Nanobody substitutions against a Hyphomicrobiales Tat signal sequence protein

The target is the Tat (twin-arginine translocation) pathway signal sequence protein from Hyphomicrobiales.

Target sequence: MTTMINRRNFLSLAAAGAAAGMLGVTGFASISGAAEAGAFDRAAFDSALAAGGPVLIDISASWCSTCKAQGAAVAKLVKEPEYAGYTIFVVDYDTQKDIMREFGAQQRSTLIVFKGGAEAGRIVGDTRMDSIETLLAKGV

Starting nanobody, numbered sequentially along the chain: EVQLVESGGGLVQPGRSLTLSCAASGFSISGYDFGWYRQAPGKQRELVAAISGGIPYYADSVKGRFTISRDNAKNSIYLQMNSLRPEDTALYYCAALGLKMSDDYWGQGTQVTVSS

Predicted starting complex, target first:
């Protein structure tokens, strides 16, 4: 389980195929995919940073209209090949305030991008497609 | 002083209805999103309904039975609860949800008990 990520692909090694089996648990780092948003989990987040692909933190509440608009824009953008490598974690505004504080985020509708294991940018409250794409571009 | 005061709770039989009210004072509700949360004994507090940007949201367990509404003129938020079930028994809280975590305000709660 220590993983995972899957590995695969996403991660390519020069060698053929030796690591294909580390996806375990539940859907991790699939080889075929555009990123899919999942609930924040620290082990998965740390693994995604270590794997070196772009990572997005989406601080959101299911009832929040600006959060939904941001999520829809992200979902559309990550279908493009340029952004398909993102791993996306949703930090729940209602139940994960401690994680919000760790990211230095005080508001819902905050998107934070990581590149190379380090924060590359963030936006707060902005739902415009061009602004969100500019942010995602910082991770690739 | 900012206050949210819930009212309208009580003991009712299964299948009946209640309307909860949340009166805000010290601020205008038009600048906030609102949620109704509930907490049953021994359980974590859960979101029941919210209204954000004029659009309501409902937890799956109450969808179709509960309706959230706001009345800006009365500075109040309501939760209409129809077809009540014993599982709806809880302390119900109104919350004003600001953009920042530090701007959230909570009422004291009103008890709803659904029992024969």
């Amino acid at each position: 389980m220590t993983t995972m990520i899957n590995r695969r692909n996403f991660l390519s090694l020069a060698a053929a195929g030796a690591a294909a089996g580390m996806l375990g648990v539940t859907g991790f780092a699939s080889i075929s995919g555009a990123a899919e948003a999942g609930a924040f989990d620290r082990a998965a987040f740390d693994s995604a940073l270590a794997a070196g692909g772009p990572v997005l933190i989406d601080i959101s509440a299911s009832w929040c209209s600006t959060c939904k608009a941001q999520g829809a824009a992200v979902a559309k953008l990550v279908k493009e090949p340029e952004y398909a490598g993102y791993t996306i974690f949703v930090v729940d505004y209602d139940t994960q305030k401690d994680i919000m504080r760790e990211f230095g985020a005080q508001q819902r509708s905050t998107l934070i991008v990581f590149k190379g294991g380090a924060e590359a940018g963030r936006i707060v409250g902005d739902t415009r497609m061009d602004s969100i794409e500019t942010l995602l571009a910082k991770g690739v | 002083e900012v206050q949210l005061v819930e009212s309208g709770g009580g003991l009712v039989q299964p299948g009946r209805s209640l309307t909860l009210s949340c009166a805000a004072s010290g601020f205008s509700i038009s600048g906030y999103d609102f949620g109704w949360y509930r907490q049953a004994p021994g359980k974590q507090r859960e979101l029941v309904a919210a209204i954000s940007g004029g659009i309501p949201y409902y937890a799956d367990s109450v969808k179709g039975r509960f309706t959230i509404s706001r009345d800006n003129a009365k500075n109040s938020i309501y939760l209409q609860m129809n077809s009540l079930r014993p599982e709806d028994t809880a302390l119900y809280y109104c919350a004003a949800l600001g953009l920042k975590m530090s701007d959230d305000y909570w009422g004291q709660g009103t008890q709803v008990t659904v029992s024969s």

All structures and effects on binding here are computed predictions, presumably sensible guesses but not measurements.

1. The first design makes the substitution Asp33Gln in the nanobody's CDR1, where the aspartate lies against target Trp63 and forms a salt bridge with target Arg108. It ranks lower than the start, which remains the working design. No reliable pose emerges, but glutamine is neutral, so losing the charge pair is the likely cost.

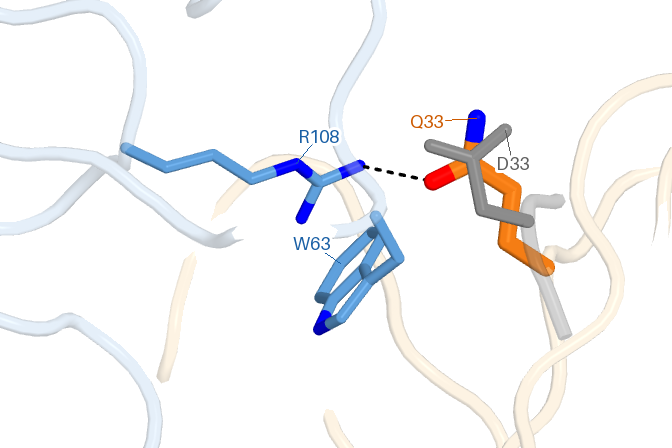
Asp33Gln, with the old side chain in gray, the new one in orange, and target Trp63 and Arg108 in blue. Each close-up shows one of several predicted models, with close polar atoms joined by dashes; the text counts only contacts that most of the models share.

2. Met101Pro changes a CDR3 residue that touches target Tyr93, Lys97, Met100 and Gln106 and shares a main-chain hydrogen bond with that glutamine. Computed binding goes down, and the nanobody's placement becomes uncertain. Proline has no amide hydrogen, restricts the backbone and lacks methionine's reach, any of which could unsettle this part of the loop.

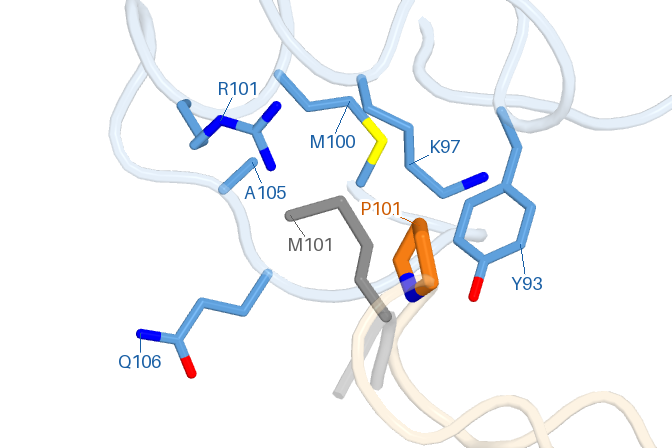
Met101Pro laid onto the earlier pose, with target Tyr93, Lys97, Met100 and Gln106 among the residues drawn.

3. Gly98Asp adds a side chain at a CDR3 position whose backbone hydrogen-bonds to target Arg108. The predicted effect is negative, with no trustworthy pose to inspect. An acid near an arginine looks attractive, but the loop may need glycine's small size or unusual backbone freedom to make that bond.

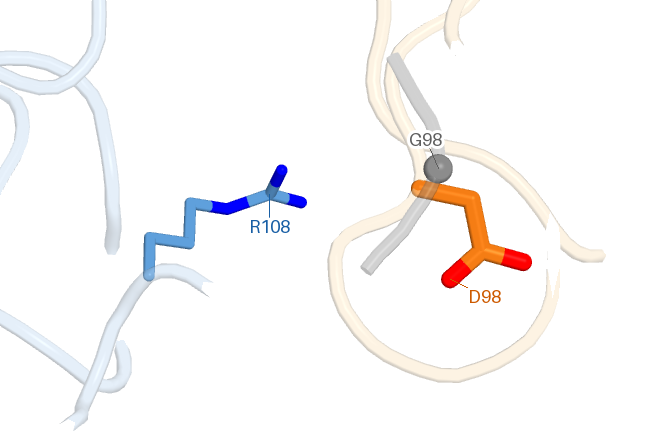
Gly98Asp superimposed on the earlier pose, beside target Arg108.

4. In CDR2, Tyr57Ser replaces a tyrosine that hydrogen-bonds to target Ser62 and rests against both Ser62 and Trp63. This design ranks lower, and its contacts cannot be assigned with confidence. Serine keeps a hydroxyl, but it probably cannot reach the same partner, and it has no ring to cover the tryptophan.

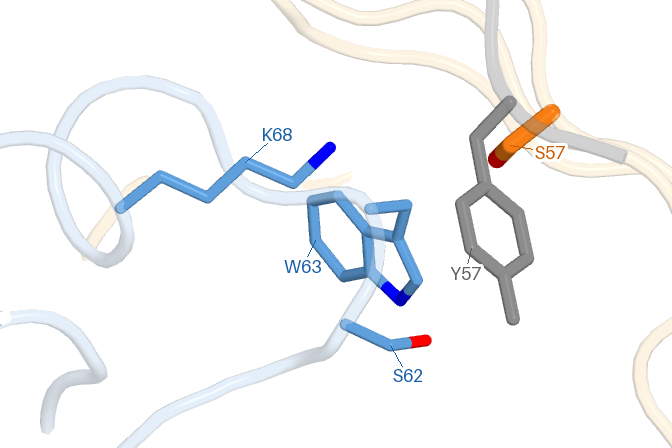
Tyr57Ser with target Ser62, Trp63 and Lys68.

5. Lys100Gly removes a CDR3 side chain that lies along target Gln107. Computed binding goes up, and this becomes the working design. The pose shifts, leaving Gly100 just grazing target Gln107 and Val124, while the nanobody's Ser102 backbone and Asp104 gain hydrogen bonds to Gln107. In exchange, nanobody Tyr57 loses its packing against target Ser62, and Met101 leaves target Tyr93 and Lys97. A more flexible, less bulky loop may simply settle better around Gln107.

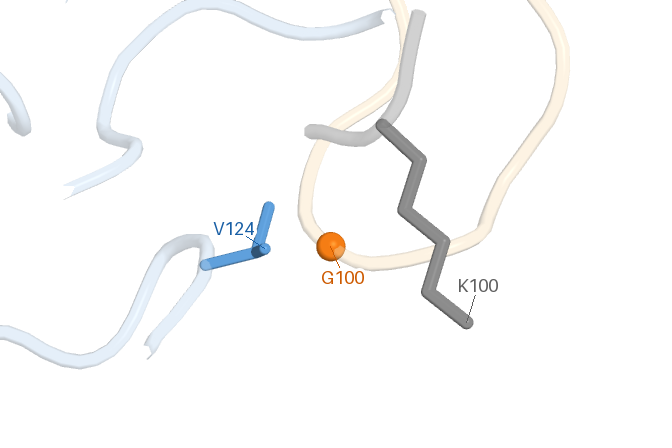
Lys100Gly near target Val124, with the old nanobody laid onto the new pose.

6. Asp33Glu lengthens the CDR1 acid that sits against target Trp63 and pairs with Arg108. The design ranks far lower than the working design, and no dependable pose is found. Since the charge is unchanged, the inference is that geometry matters too: one extra methylene may put the carboxylate out of position.

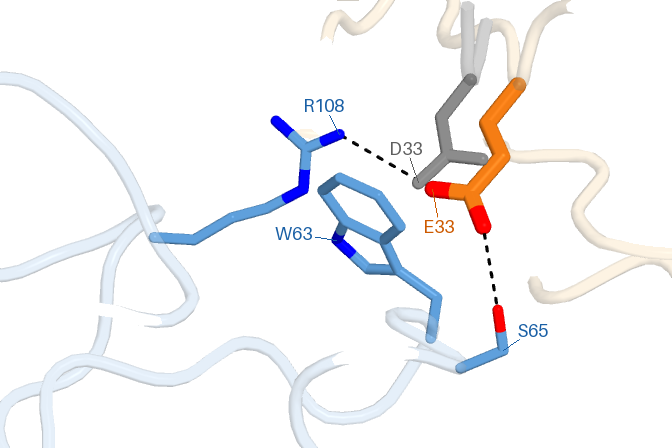
Asp33Glu with target Trp63, Ser65 and Arg108.

7. Leu97Ile alters a CDR3 residue that contacts target Trp63 and hydrogen-bonds through its backbone to target Arg108. The predicted effect is negative. Isoleucine keeps both interactions and adds packing against target Tyr93 and Arg108, so the contacts do not explain the result. Branching next to the backbone might strain the loop.

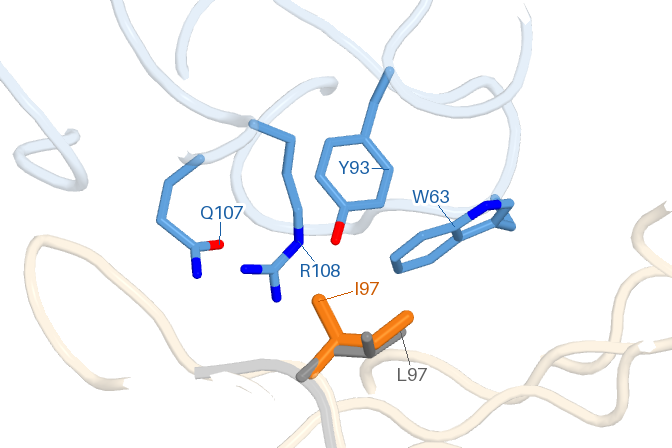
Leu97Ile among target Trp63, Tyr93, Gln107 and Arg108.

8. Leu99Gln puts a polar side chain in place of a CDR3 leucine that only brushes target Thr66 and Arg108. Computed binding falls. Glutamine makes the same faint contacts, which leaves the cause unclear, although leucine's nonpolar surface may suit the threonine methyl group and the arginine's aliphatic stem better.

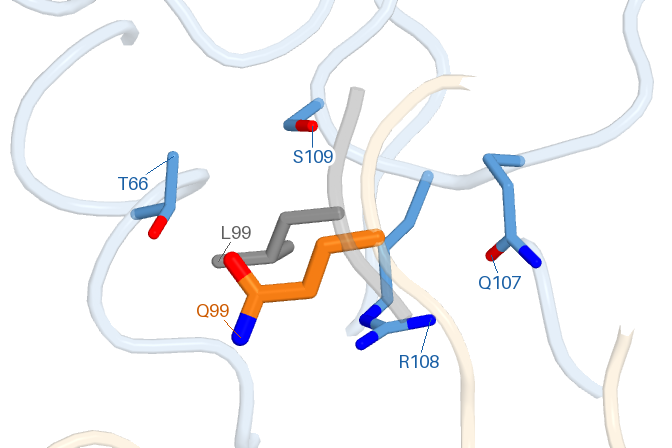
Leu99Gln with target Thr66, Gln107, Arg108 and Ser109.

9. Asp33Gln is now made with Gly100 in place, where the aspartate still touches target Trp63 and bridges to Arg108. The predicted effect is strongly negative, and the complex has no well-defined pose. The rearrangement around CDR3 apparently does nothing to relieve the dependence on this aspartate.

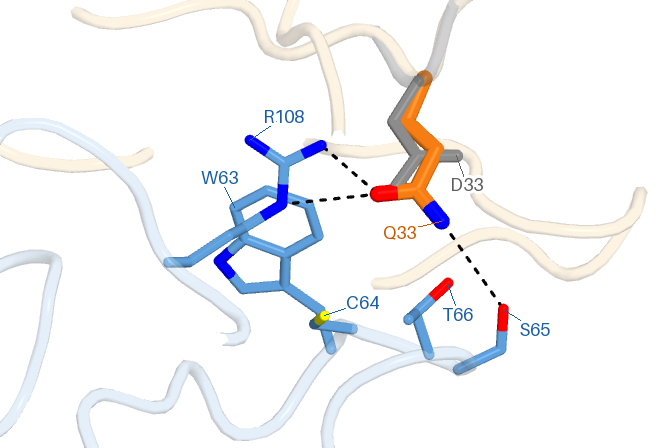
Asp33Gln with target Trp63, Cys64, Ser65, Thr66 and Arg108.

10. Phe34Val shrinks a CDR1 residue that makes no consistent contact with the target. It ranks higher, so Val34 joins Gly100 in the working design. Valine has no regular target partner either, but the nanobody's framework Tyr37 regains packing against target Asp94. Position 34 usually faces the core of such a domain, so the effect is probably indirect, perhaps an adjustment of the segment carrying Asp33 and Tyr37.

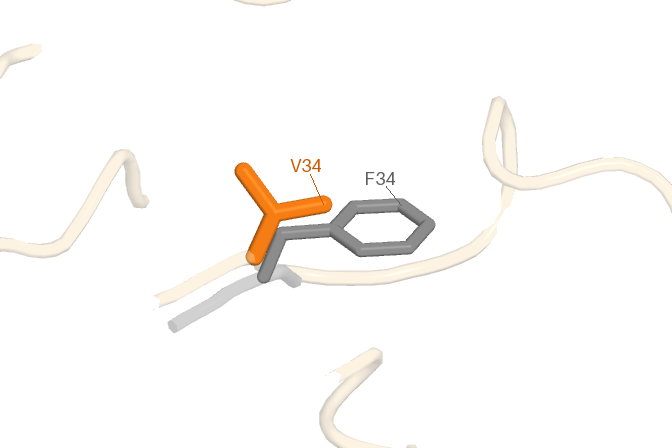
Phe34Val, with no target residue close enough to be drawn.

11. Asp33Val exchanges the CDR1 acid beside target Trp63 and Arg108 for a nonpolar residue of similar size. Computed binding drops sharply, and the nanobody cannot be placed reliably. Valine could in principle lie against the tryptophan, but compactness alone seems a poor replacement for the salt bridge.

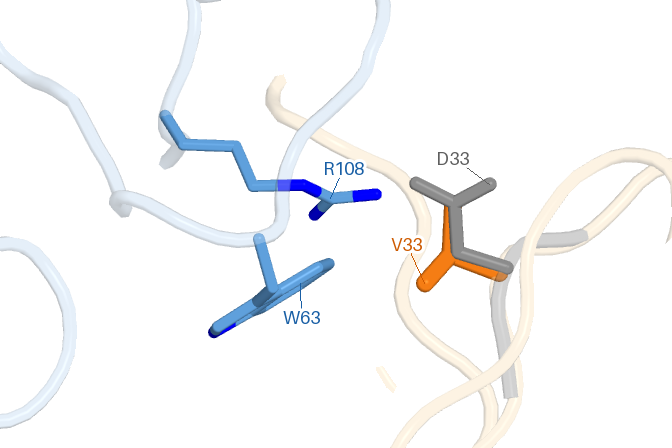
Asp33Val laid onto the earlier pose, with target Trp63 and Arg108.

12. Leu99Tyr brings an aromatic ring to the CDR3 position in light contact with target Thr66 and Arg108. The design ranks lower. Tyrosine settles against Thr66, while nanobody Met101 loses contact with target Val124. Fitting the ring may disturb the rest of the loop, and together with the glutamine result this suggests a preference for a medium-sized aliphatic residue.

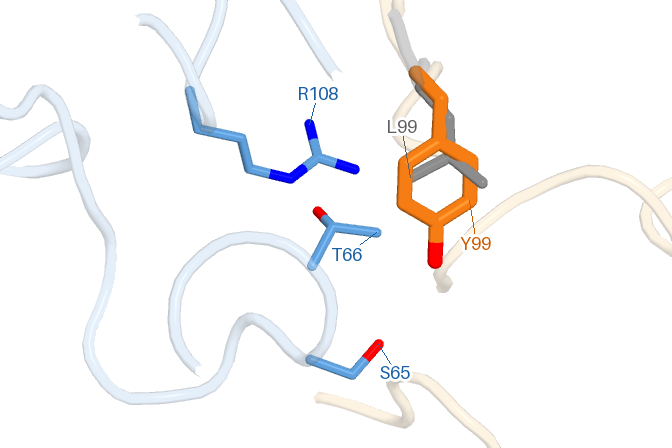
Leu99Tyr with target Ser65, Thr66 and Arg108.

13. Leu97Phe enlarges the CDR3 residue that meets target Trp63 with its side chain and Arg108 with its backbone. Computed binding goes down. The ring touches both, but the backbone hydrogen bond disappears, as does the salt bridge from nanobody Asp33, which bonds to target Ser65 instead. Nanobody Ser52 loses its contact with target Cys64 and its bond to the Ser65 backbone, while the Gly100 backbone gains one to target Thr66. The ring likely disrupts the arrangement around Arg108 by more than the new bonds repay.

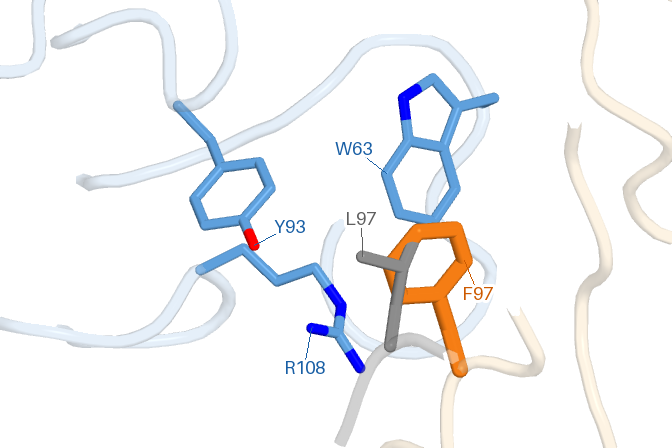
Leu97Phe with target Trp63, Tyr93 and Arg108.

14. Ser102Arg changes a CDR3 residue whose backbone hydrogen-bonds to target Gln107. The predicted effect is positive, and Arg102 enters the working design. The backbone bond persists, nanobody Asp33 adds packing against target Arg108, and Tyr57 recovers its hydrogen bond and packing with target Ser62. Meanwhile, nanobody Met101 loses contact with target Val124, and Asp104 its bond to target Gln107. The arginine side chain finds no partner on the target, so it presumably acts indirectly, through how the nanobody sits.

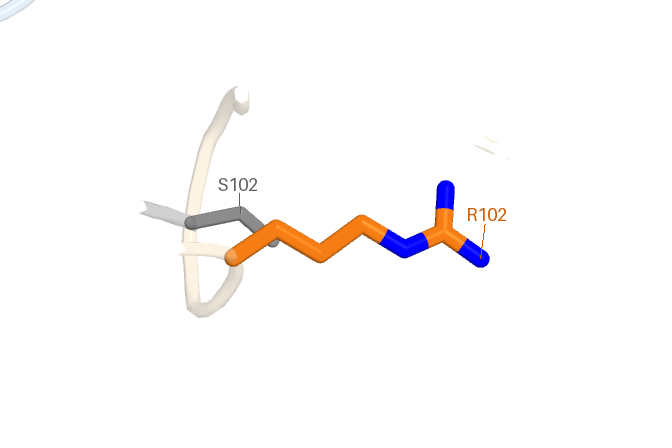
Ser102Arg, with no target residue near enough to appear.

15. Asp33Met places a flexible, uncharged side chain where the CDR1 aspartate touches target Trp63 and Arg108 and pairs with the arginine's charge. This design ranks far lower and yields no convincing pose. As with glutamine and valine, the missing carboxylate is the likeliest explanation.

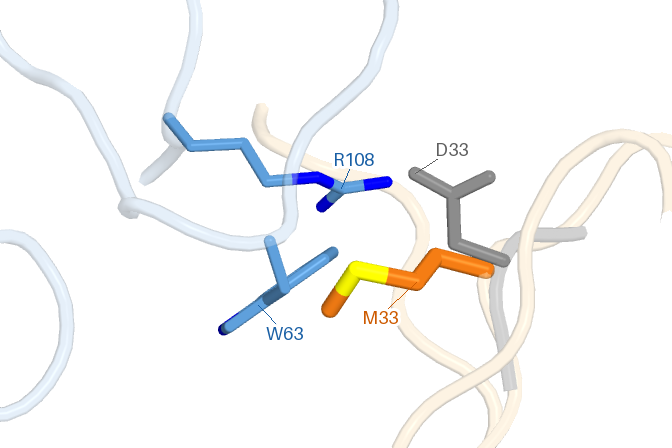
Asp33Met superimposed on the earlier pose, with target Trp63 and Arg108.

The best design of the series carries Phe34Val + Lys100Gly + Ser102Arg. It ranks far higher than the start, and its interface is predicted with confidence.

Final sequence: EVQLVESGGGLVQPGRSLTLSCAASGFSISGYDVGWYRQAPGKQRELVAAISGGIPYYADSVKGRFTISRDNAKNSIYLQMNSLRPEDTALYYCAALGLGMRDDYWGQGTQVTVSS

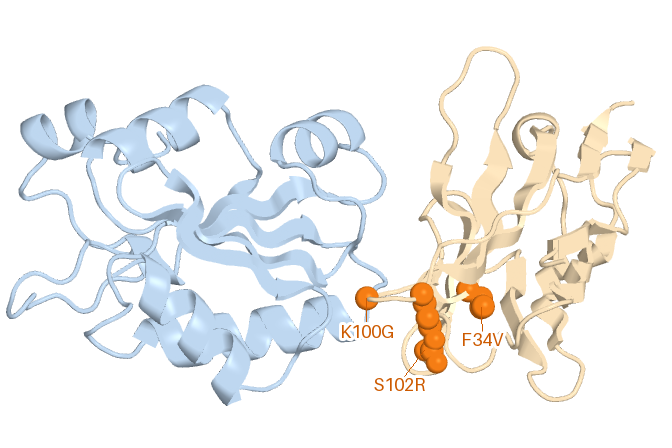
The whole final complex, with the target in pale blue, the nanobody in pale orange and the side chains that differ from the start as orange spheres.

The predictions favor a binder that surrounds target Trp63 and holds target Arg108 precisely. Nanobody Asp33 serves both, and it appears to need both its negative charge and its short reach, since glutamate, glutamine, valine and methionine all lower computed binding. The nanobody's Leu47, Ala50, Ser52, Tyr57 and Leu97 complete the surface around the tryptophan, while the backbones of Leu97 and Gly98 hydrogen-bond to the arginine. Further hydrogen bonds run from nanobody Ser52 and Gly53 to target Ser65, from Tyr57 to target Ser62, from Tyr37 to target Asp94 and from Asp104 to target Tyr93.

In CDR3, the predictions favor leucines at 97 and 99 alternating with glycines at 98 and 100. In the final model, Leu99 lies against target Thr66 and Arg108, and the backbones of Gly100 and Arg102 engage target Gln107. Valine at 34 and arginine at 102 are preferred even though neither side chain has a steady target partner. The substitutions to avoid, on these predictions, are replacements of Asp33, serine at 57, isoleucine or phenylalanine at 97, aspartate at 98, glutamine or tyrosine at 99, and proline at 101. Preserving the fit around target Trp63 and Arg108 appears to be worth more than adding contacts.